# Varying an antibody Fv against a MerR-family regulator

This site on a bacterial MerR-family DNA-binding transcriptional regulator poses a mixed chemical problem. A binder has to cover a tyrosine-rich helix while accommodating both the arginines and the acidic side chains around it, and any polar group it takes out of water needs a new partner.

Target sequence: MEYTIRQVAEMVDLTTYTLRYYEKEGLLPFIERNEHGNRIFKDNDIEWVQLVCCLRDTGMPIAEIKDYVDLCRVGDETTEQRRQIILEHKLKVEQKIEKMKQSLVKINKKLKCYNNLTIKEETDVCNPNYKIND

Starting Fv: VH: QVQLVQSGAEVKKPGASVKVSCKASGYNITKRAVNWMRQAPGQGLEWMGWINPQIEKITYADKFQGRVTFTLDTSISTAYMELSRLRSDDTAVYYCARDLGKDGPPGGLAIWGQGTLVTVSS VL: DVVMTQSPLSLPVTLGQPASISCRSSQSLVDDDGDTELHWYLQKPGQSPQLLIYEVSNRLSGVPDRFSGSGSGTDFTLKISRVEAEDVGVYYCMQFLEEPITFGQGTKLEIK

Here is the predicted structure of the unmutated complex.
Amino acid sequence: MEYTIRQVAEMVDLTTYTLRYYEKEGLLPFIERNEHGNRIFKDNDIEWVQLVCCLRDTGMPIAEIKDYVDLCRVGDETTEQRRQIILEHKLKVEQKIEKMKQSLVKINKKLKCYNNLTIKEETDVCNPNYKIND
Amino acid sequence: QVQLVQSGAEVKKPGASVKVSCKASGYNITKRAVNWMRQAPGQGLEWMGWINPQIEKITYADKFQGRVTFTLDTSISTAYMELSRLRSDDTAVYYCARDLGKDGPPGGLAIWGQGTLVTVSS
Amino acid sequence: DVVMTQSPLSLPVTLGQPASISCRSSQSLVDDDGDTELHWYLQKPGQSPQLLIYEVSNRLSGVPDRFSGSGSGTDFTLKISRVEAEDVGVYYCMQFLEEPITFGQGTKLEIK
């Protein structure tokens, strides 16, 4: 299958400007051009774009993604280096997820406070400005 | 539905700073650039620059370089434009805007905030 | 910087008659993919600008078909086939091929 830059931008919820910028910065190294000079994306190119989007969405800087792509271009001798980059990023993402889970626990506790208010309570006990008895 | 809602009008003295907020709803603010424009009374539109988190780029138009700062607070889906060392000729309506999204170029700014009047007077 | 020049700057029109606005850029607005980075906006009195036409000739959803855009390279035209009262306002062309983004001076359309 062949796709235009507009079709790819739609698939990944980006602008064509962003995709051109990623190509300019070396993140999308093998995009072909048709006889009219327009970019043609193939199925493998879509997989590259989706990977780049995933890494960006999870906080990997463009420079680090470029390092990863450069190692991919070298070939099999860099497989372990590439594995380490992805592993380190996975660990960072897992740390962010754990932080969010801990925050969600606090949010759930506050929501339980509100859900447990009885109609008979005359004080705003779930409001941090309210002083509670020890 | 995608919306951009800006902070209210402000009156400032020359030499002060102003920080205009632009709260996004209906989309992830990190997925699109936020453009800032201004329009002095009775005048045309002037681009101040943009912040694009997808490509890690902030561009300030030369006229504002050194006086303007764009930031994002993704936890509250809000973009900010701060303009310092205000002069009377900074009196204008300030707008935030974003592109069409999936179908358009960056310059096709389809979603605009309502505008924030900043008045700079002695 | 790319200079955008609009003509005319003031456009009084009789209701129901056609209107035409010209925009010229100081350099070609064609990008790497053959798309032209020229967009048209209408700012109605007291409102934010609204996008009418993107990339020369593509009407945004909800824009009446009496609006059309044409042109290539450096010369562009916005046409309104039959002006209605709601079309009053200031029309801007805008480019984003090159930073900084630049607007034309605006064309104020009024009913005479």

Numbering runs sequentially along each chain, without an antibody scheme. All structures here are predicted, and the effect of each change is inferred from the computed interface rather than measured.

At the start, CDR-H2 lies across target Tyr17, Tyr21 and Tyr22 and reaches Arg56. CDR-H1 faces target Asp13 and Asp57, while acidic light-chain residues meet target Arg6, Arg20 and Arg39. Each variant is made from the best design so far, the working design, and compared with it.

## 1. Heavy-chain Q54E, I55L and E56R

Introduced together, heavy-chain Q54E, I55L and E56R are a large setback for predicted binding. In the starting design, Gln54 hydrogen-bonds to target Tyr22, Ile55 sits among the target's tyrosines, and Glu56 forms a salt bridge with target Arg56. The variant cannot be placed reliably, so its contacts are unknown. Setting arginine against arginine is a plausible cause, but the three changes are not separated. None is kept.

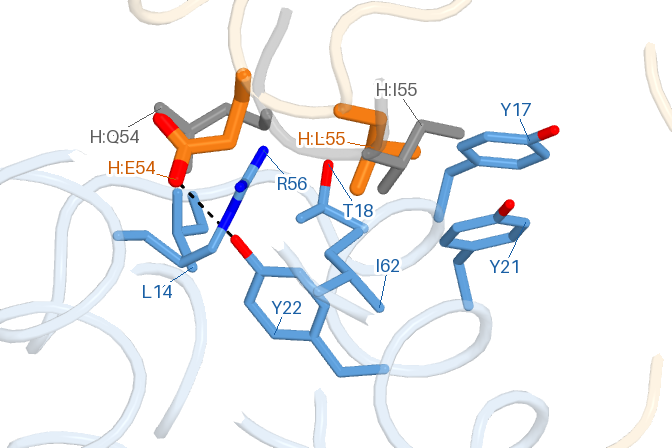
Heavy-chain I55L and Q54E near target Tyr17, Tyr21, Tyr22 and Arg56, with old side chains gray, new ones orange and target residues blue. Dashes in these pictures mark polar contacts in a single prediction; the description keeps to bonds found in a majority of the models.

## 2. Heavy-chain R32K and G101F, light-chain D33L

The variant with heavy-chain R32K and G101F and light-chain D33L looks like a worse binder in the prediction. Arg32 originally holds target Asp13 by both side chain and backbone, Asp33 bridges target Arg20 and Arg39, and Gly101 has no consistent partner. Leucine cannot form those salt bridges, and lysine offers fewer hydrogen-bonding directions than arginine, although without a dependable new structure either explanation is inference. The starting design stays.

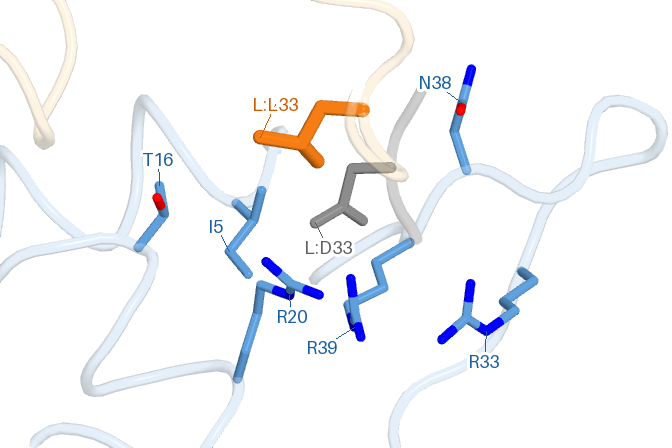
Light-chain D33L beside target Ile5, Arg20 and Arg39.

## 3. Heavy-chain D99E

As a result of heavy-chain D99E, predicted affinity increases. Asp99 in CDR-H3 only grazes target Thr15, whereas glutamate rests against it. The charge is the same, so the extra methylene probably supplies useful reach. Heavy-chain Lys102 loses its packing with target Glu10, but the balance is favorable and this becomes the working design.

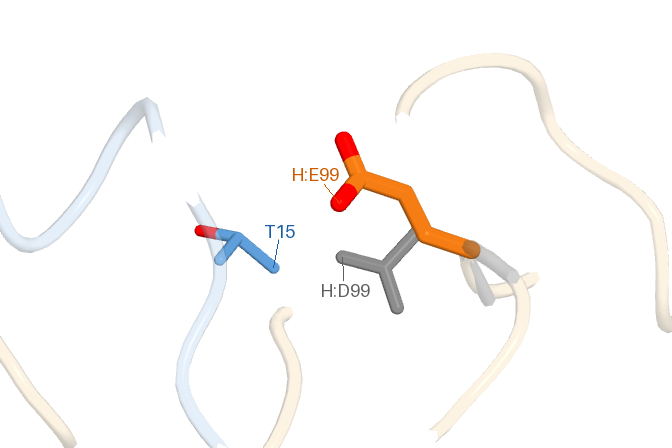
Heavy-chain D99E beside target Thr15.

## 4. Heavy-chain D103H

Next to the working design, the heavy-chain D103H variant is predicted to bind about equally well. Removing an acid near target Glu10 might relieve repulsion, but both aspartate and histidine hardly reach that residue, so there is probably little to relieve. Asp103 stays.

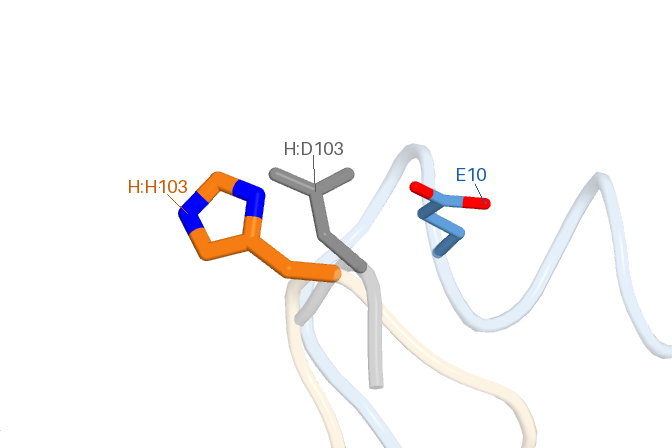
Heavy-chain D103H near target Glu10.

## 5. Heavy-chain N52R, light-chain E55R

Modelled engagement of the target is essentially unchanged with heavy-chain N52R and light-chain E55R. Asn52 skims target Tyr17 and Thr18, while arginine lies against Tyr17, and heavy-chain Lys57 gains contact with target Tyr21. In CDR-L2, the salt bridge to target Arg6 becomes a contact between like charges. A gain and a loss may be cancelling, and neither change is kept.

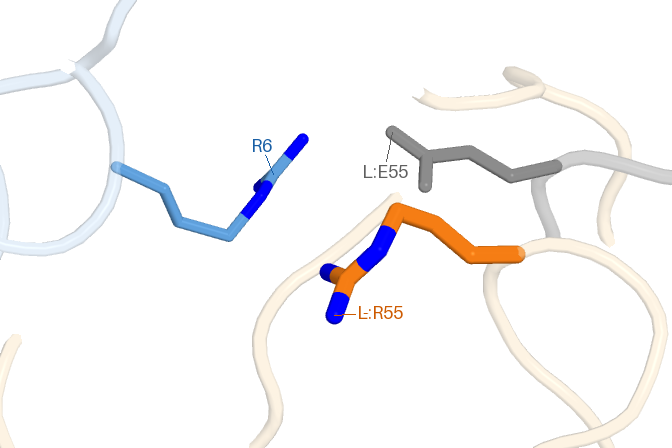
Light-chain E55R beside target Arg6.

## 6. Light-chain D35N

Introduced into this binder, light-chain D35N is a neutral change for predicted binding. The salt bridge from this CDR-L1 position to target Arg6 becomes a hydrogen bond, suggesting that a negative charge is dispensable here. The working design is unchanged.

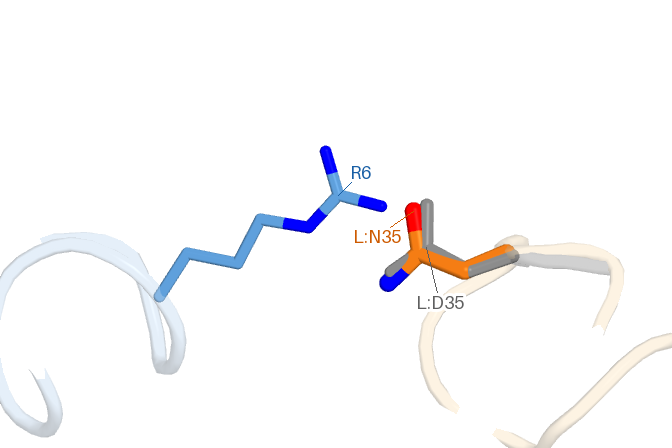
Light-chain D35N beside target Arg6.

## 7. Heavy-chain E56F

The heavy-chain E56F variant looks like a far worse binder in the model and is dropped. Glu56 pairs with target Arg56, accepts a hydrogen bond from the backbone of Ile62, and fits against Pro61 and Ile62. Phenylalanine can supply neither polar interaction, and no trustworthy arrangement of the complex emerges. This change isolates position 56 and supports the suspicion that losing the glutamate also hurts variant 1.

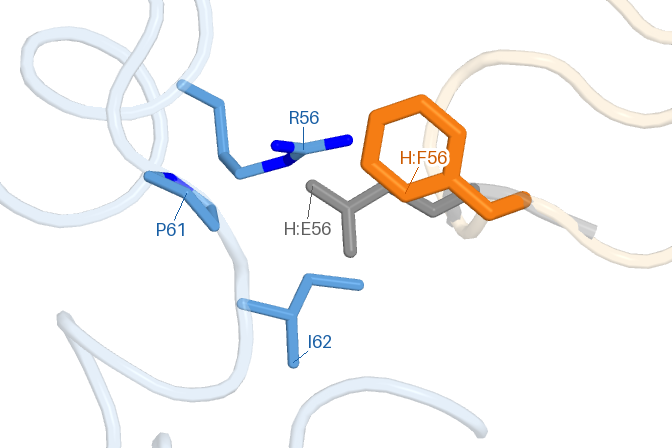
Heavy-chain E56F with target Arg56, Pro61 and Ile62.

## 8. Light-chain D32Q

With light-chain D32Q, computed affinity holds. Glutamine hydrogen-bonds to target Arg39 where aspartate makes a salt bridge, so a neutral polar partner seems sufficient at this point on CDR-L1. The working design keeps Asp32.

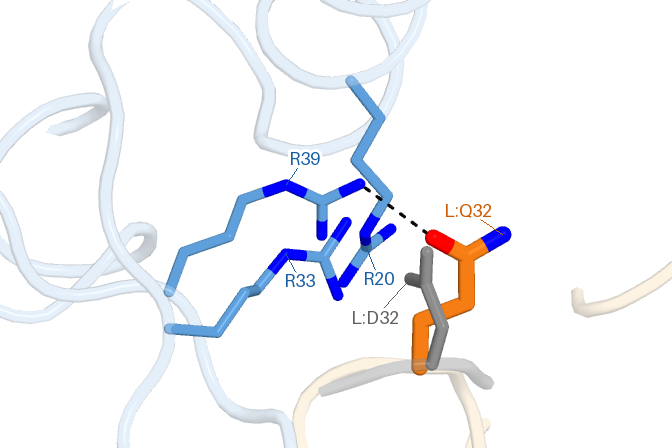
Light-chain D32Q near target Arg20, Arg33 and Arg39.

## 9. Heavy-chain P53E, light-chain D35F

Next to the working design, the variant with heavy-chain P53E and light-chain D35F is predicted to bind better. Position 53 keeps its backbone hydrogen bond to target Arg56, and position 35 trades its salt bridge for packing against target Arg6. An aromatic ring can suit arginine's flat, cationic end, while another acid near target Arg56 could help electrostatically. Either change may be responsible, and both are carried forward.

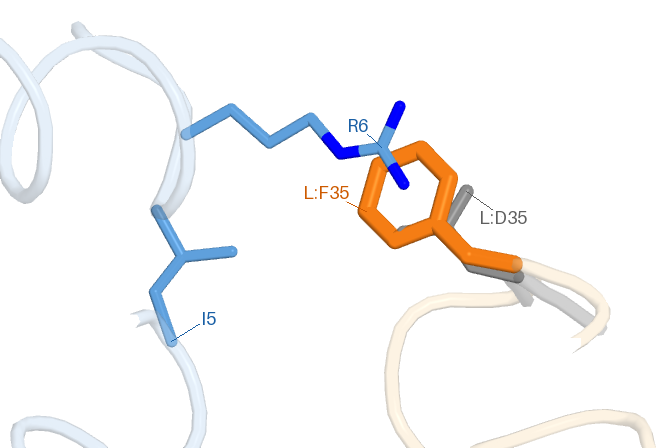
Light-chain D35F beside target Ile5 and Arg6.

## 10. Heavy-chain G101P

Predicted engagement stays about level with heavy-chain G101P. Glycine makes only glancing contact with target Asp13, and proline makes none that persists. CDR-H3 apparently tolerates a more restricted backbone here without profiting from it, so Gly101 remains.

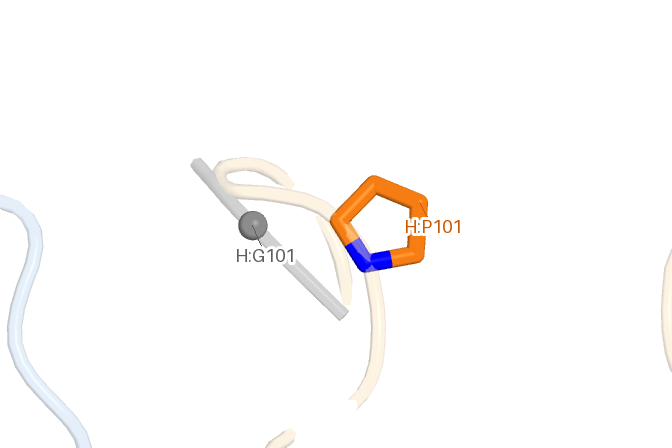
Heavy-chain G101P, with no target residue near enough to draw.

## 11. Heavy-chain P106L

Heavy-chain P106L is a neutral change for modelled binding. Proline leans on target Arg6, whereas leucine hydrogen-bonds to it through the backbone and contacts target Thr15 and Thr16. The added contacts bring no evident benefit, possibly because proline's rigidity is lost. The change is not kept.

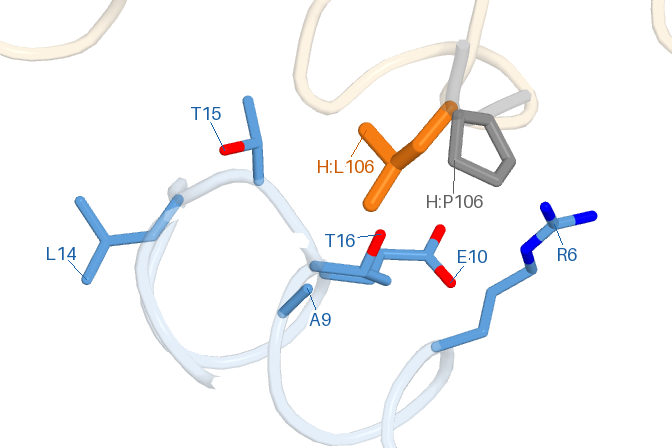
Heavy-chain P106L among target Arg6, Thr15 and Thr16.

## 12. Heavy-chain I55A and L100G, light-chain F35Y

The variant with heavy-chain I55A and L100G and light-chain F35Y looks like a better binder in the prediction and becomes the working design. Ile55 contacts target Tyr17, Thr18, Tyr21 and Tyr22, of which alanine retains only Tyr21. Position 100 has no stable contact before or after, and Tyr35 lies against target Arg6 as phenylalanine does.

The new contacts appear elsewhere. Heavy-chain Asn52 hydrogen-bonds to target Thr18, light-chain Asp31 closes on target Arg20, and light-chain Asp33 bonds to the backbone of target Arg39, although heavy-chain Arg32 loses contact with target Leu14. Smaller side chains may let the loops settle differently, but no single change can take the credit.

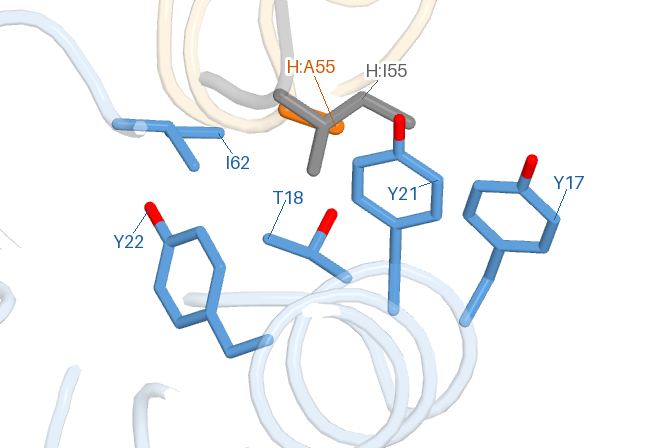
Heavy-chain I55A with target Tyr17, Thr18, Tyr21 and Tyr22.

## 13. Heavy-chain R32D and E99D

As a result of heavy-chain R32D and E99D, expected affinity decreases. Position 32 loses its salt bridge and hydrogen bond to target Asp13, position 99 loses its close fit with target Thr15, and both aspartates merely brush Thr15. E99D undoes the favorable change of variant 3, so the charge reversal cannot be assigned all the blame. Both are discarded.

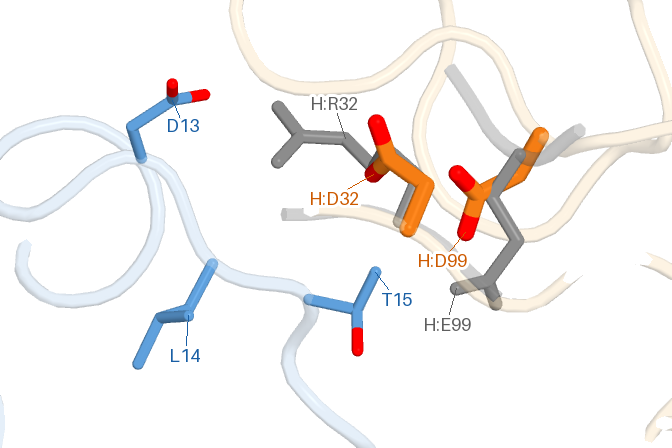
Heavy-chain R32D and E99D near target Asp13, Leu14 and Thr15.

## 14. Heavy-chain K57S, light-chain D33S

Next to the working design, the variant with heavy-chain K57S and light-chain D33S is predicted to bind far worse. Lys57 hydrogen-bonds to target Tyr17 and lies along Tyr21, while Asp33 pairs with target Arg20 and Arg39 and nestles against Ile5. Both serines make only marginal contact, and light-chain Asp31 loses its packing with target Arg20. Serine seems to lack the reach for one site and the charge for the other, though their shares of the loss are unknown. Neither is kept.

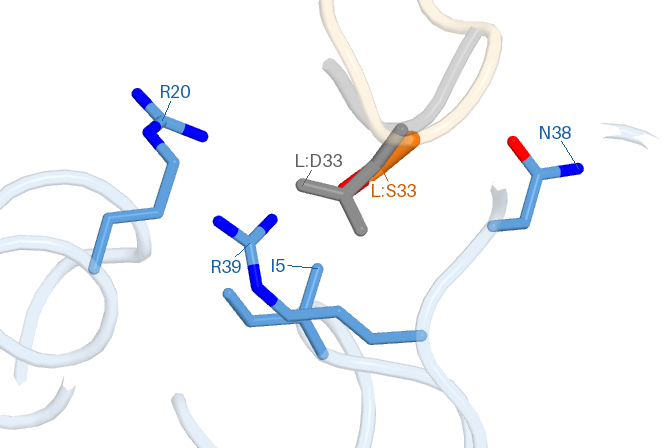
Light-chain D33S with target Ile5, Arg20, Asn38 and Arg39.

## 15. Heavy-chain K102Y and P106D

Computed engagement is much the same with heavy-chain K102Y and P106D. Tyrosine gives up lysine's contacts with target Glu10 and Asp13, while aspartate keeps proline's contact with target Arg6, adding a salt bridge to it and a hydrogen bond to Thr16. Heavy-chain Glu99 and Pro105 also gain contacts, but heavy-chain Arg32 loses its bond to the target backbone. These shifts may offset one another, and the working design stands.

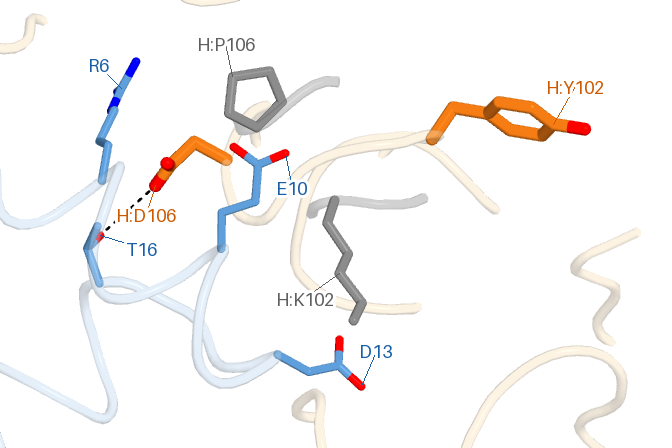
Heavy-chain P106D and K102Y with target Arg6, Glu10, Asp13 and Thr16.

## 16. Light-chain E99Q

Introduced into CDR-L3, light-chain E99Q is neutral for predicted binding. Glutamate scarcely reaches target Tyr17 and glutamine has no lasting contact, as suits a peripheral position. Light-chain Glu37 gains a salt bridge to target Arg6, while heavy-chain Lys102 loses contact with target Asp13. The change is not carried forward.

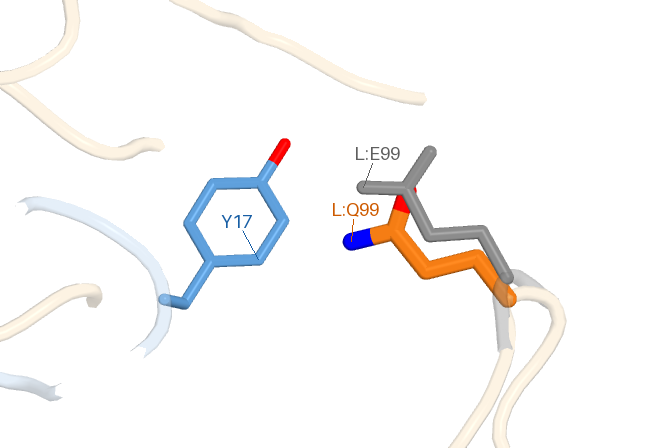
Light-chain E99Q near target Tyr17.

## 17. Heavy-chain K31T, light-chain D32S

The variant with heavy-chain K31T and light-chain D32S looks like neither a better nor a worse binder in the model. Threonine loses lysine's salt bridge to target Asp57 and only skirts Asp13, Leu14 and Thr15. Serine replaces the salt bridge to target Arg39 with a hydrogen bond, as glutamine does in variant 8. Neither ion pair seems essential, and the working design stays as it is.

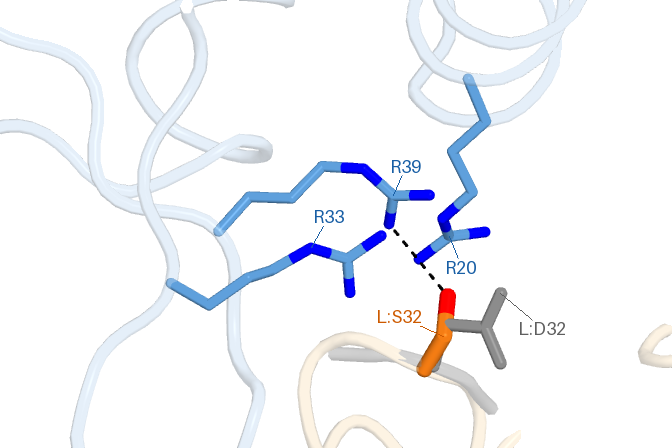
Light-chain D32S near target Arg20, Arg33 and Arg39.

## The best design and what this target wants

Variant 12 is the best overall and is predicted to bind far better than the start, with a confidently modelled interface. It carries heavy-chain P53E, I55A, D99E and L100G and light-chain D35Y.

Final sequence: VH: QVQLVQSGAEVKKPGASVKVSCKASGYNITKRAVNWMRQAPGQGLEWMGWINEQAEKITYADKFQGRVTFTLDTSISTAYMELSRLRSDDTAVYYCAREGGKDGPPGGLAIWGQGTLVTVSS VL: DVVMTQSPLSLPVTLGQPASISCRSSQSLVDDDGYTELHWYLQKPGQSPQLLIYEVSNRLSGVPDRFSGSGSGTDFTLKISRVEAEDVGVYYCMQFLEEPITFGQGTKLEIK

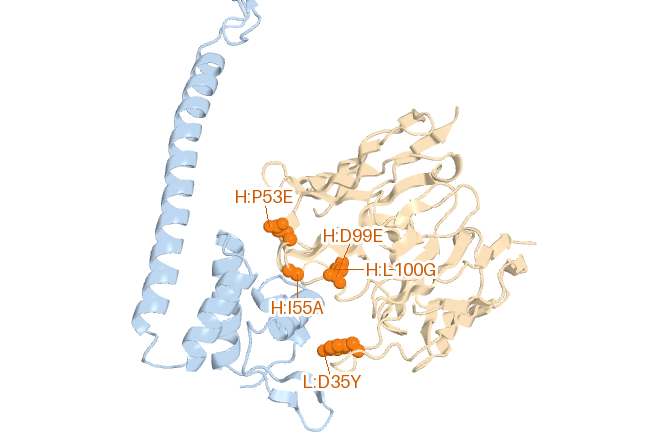
The final complex, with the target pale blue, the binder pale orange and side chains that differ from the start as orange spheres.

The predictions most clearly favor glutamate at heavy-chain 56, where it meets target Arg56 and the Ile62 backbone, and glutamate over aspartate at heavy-chain 99, against target Thr15. On the evidence of combined changes, they also favor keeping light-chain Asp33 between target Arg20 and Arg39, heavy-chain Arg32 on target Asp13, and heavy-chain Lys57 along the target's tyrosines. An aromatic residue at light-chain 35 against target Arg6, glutamate at heavy-chain 53 and small residues at heavy-chain 55 and 100 belong to favorable combinations, though none is tested alone.

Charge appears optional at light-chain 32 and 35, and the changes tried between heavy-chain 101 and 106 bring no net gain even when they add contacts. What the predictions disfavor is disturbing the residues that combine polar bonds with a close fit: putting an aromatic or basic side chain at heavy-chain 56 and, less certainly, removing the acid at light-chain 33, shortening heavy-chain Lys57 or replacing heavy-chain Arg32.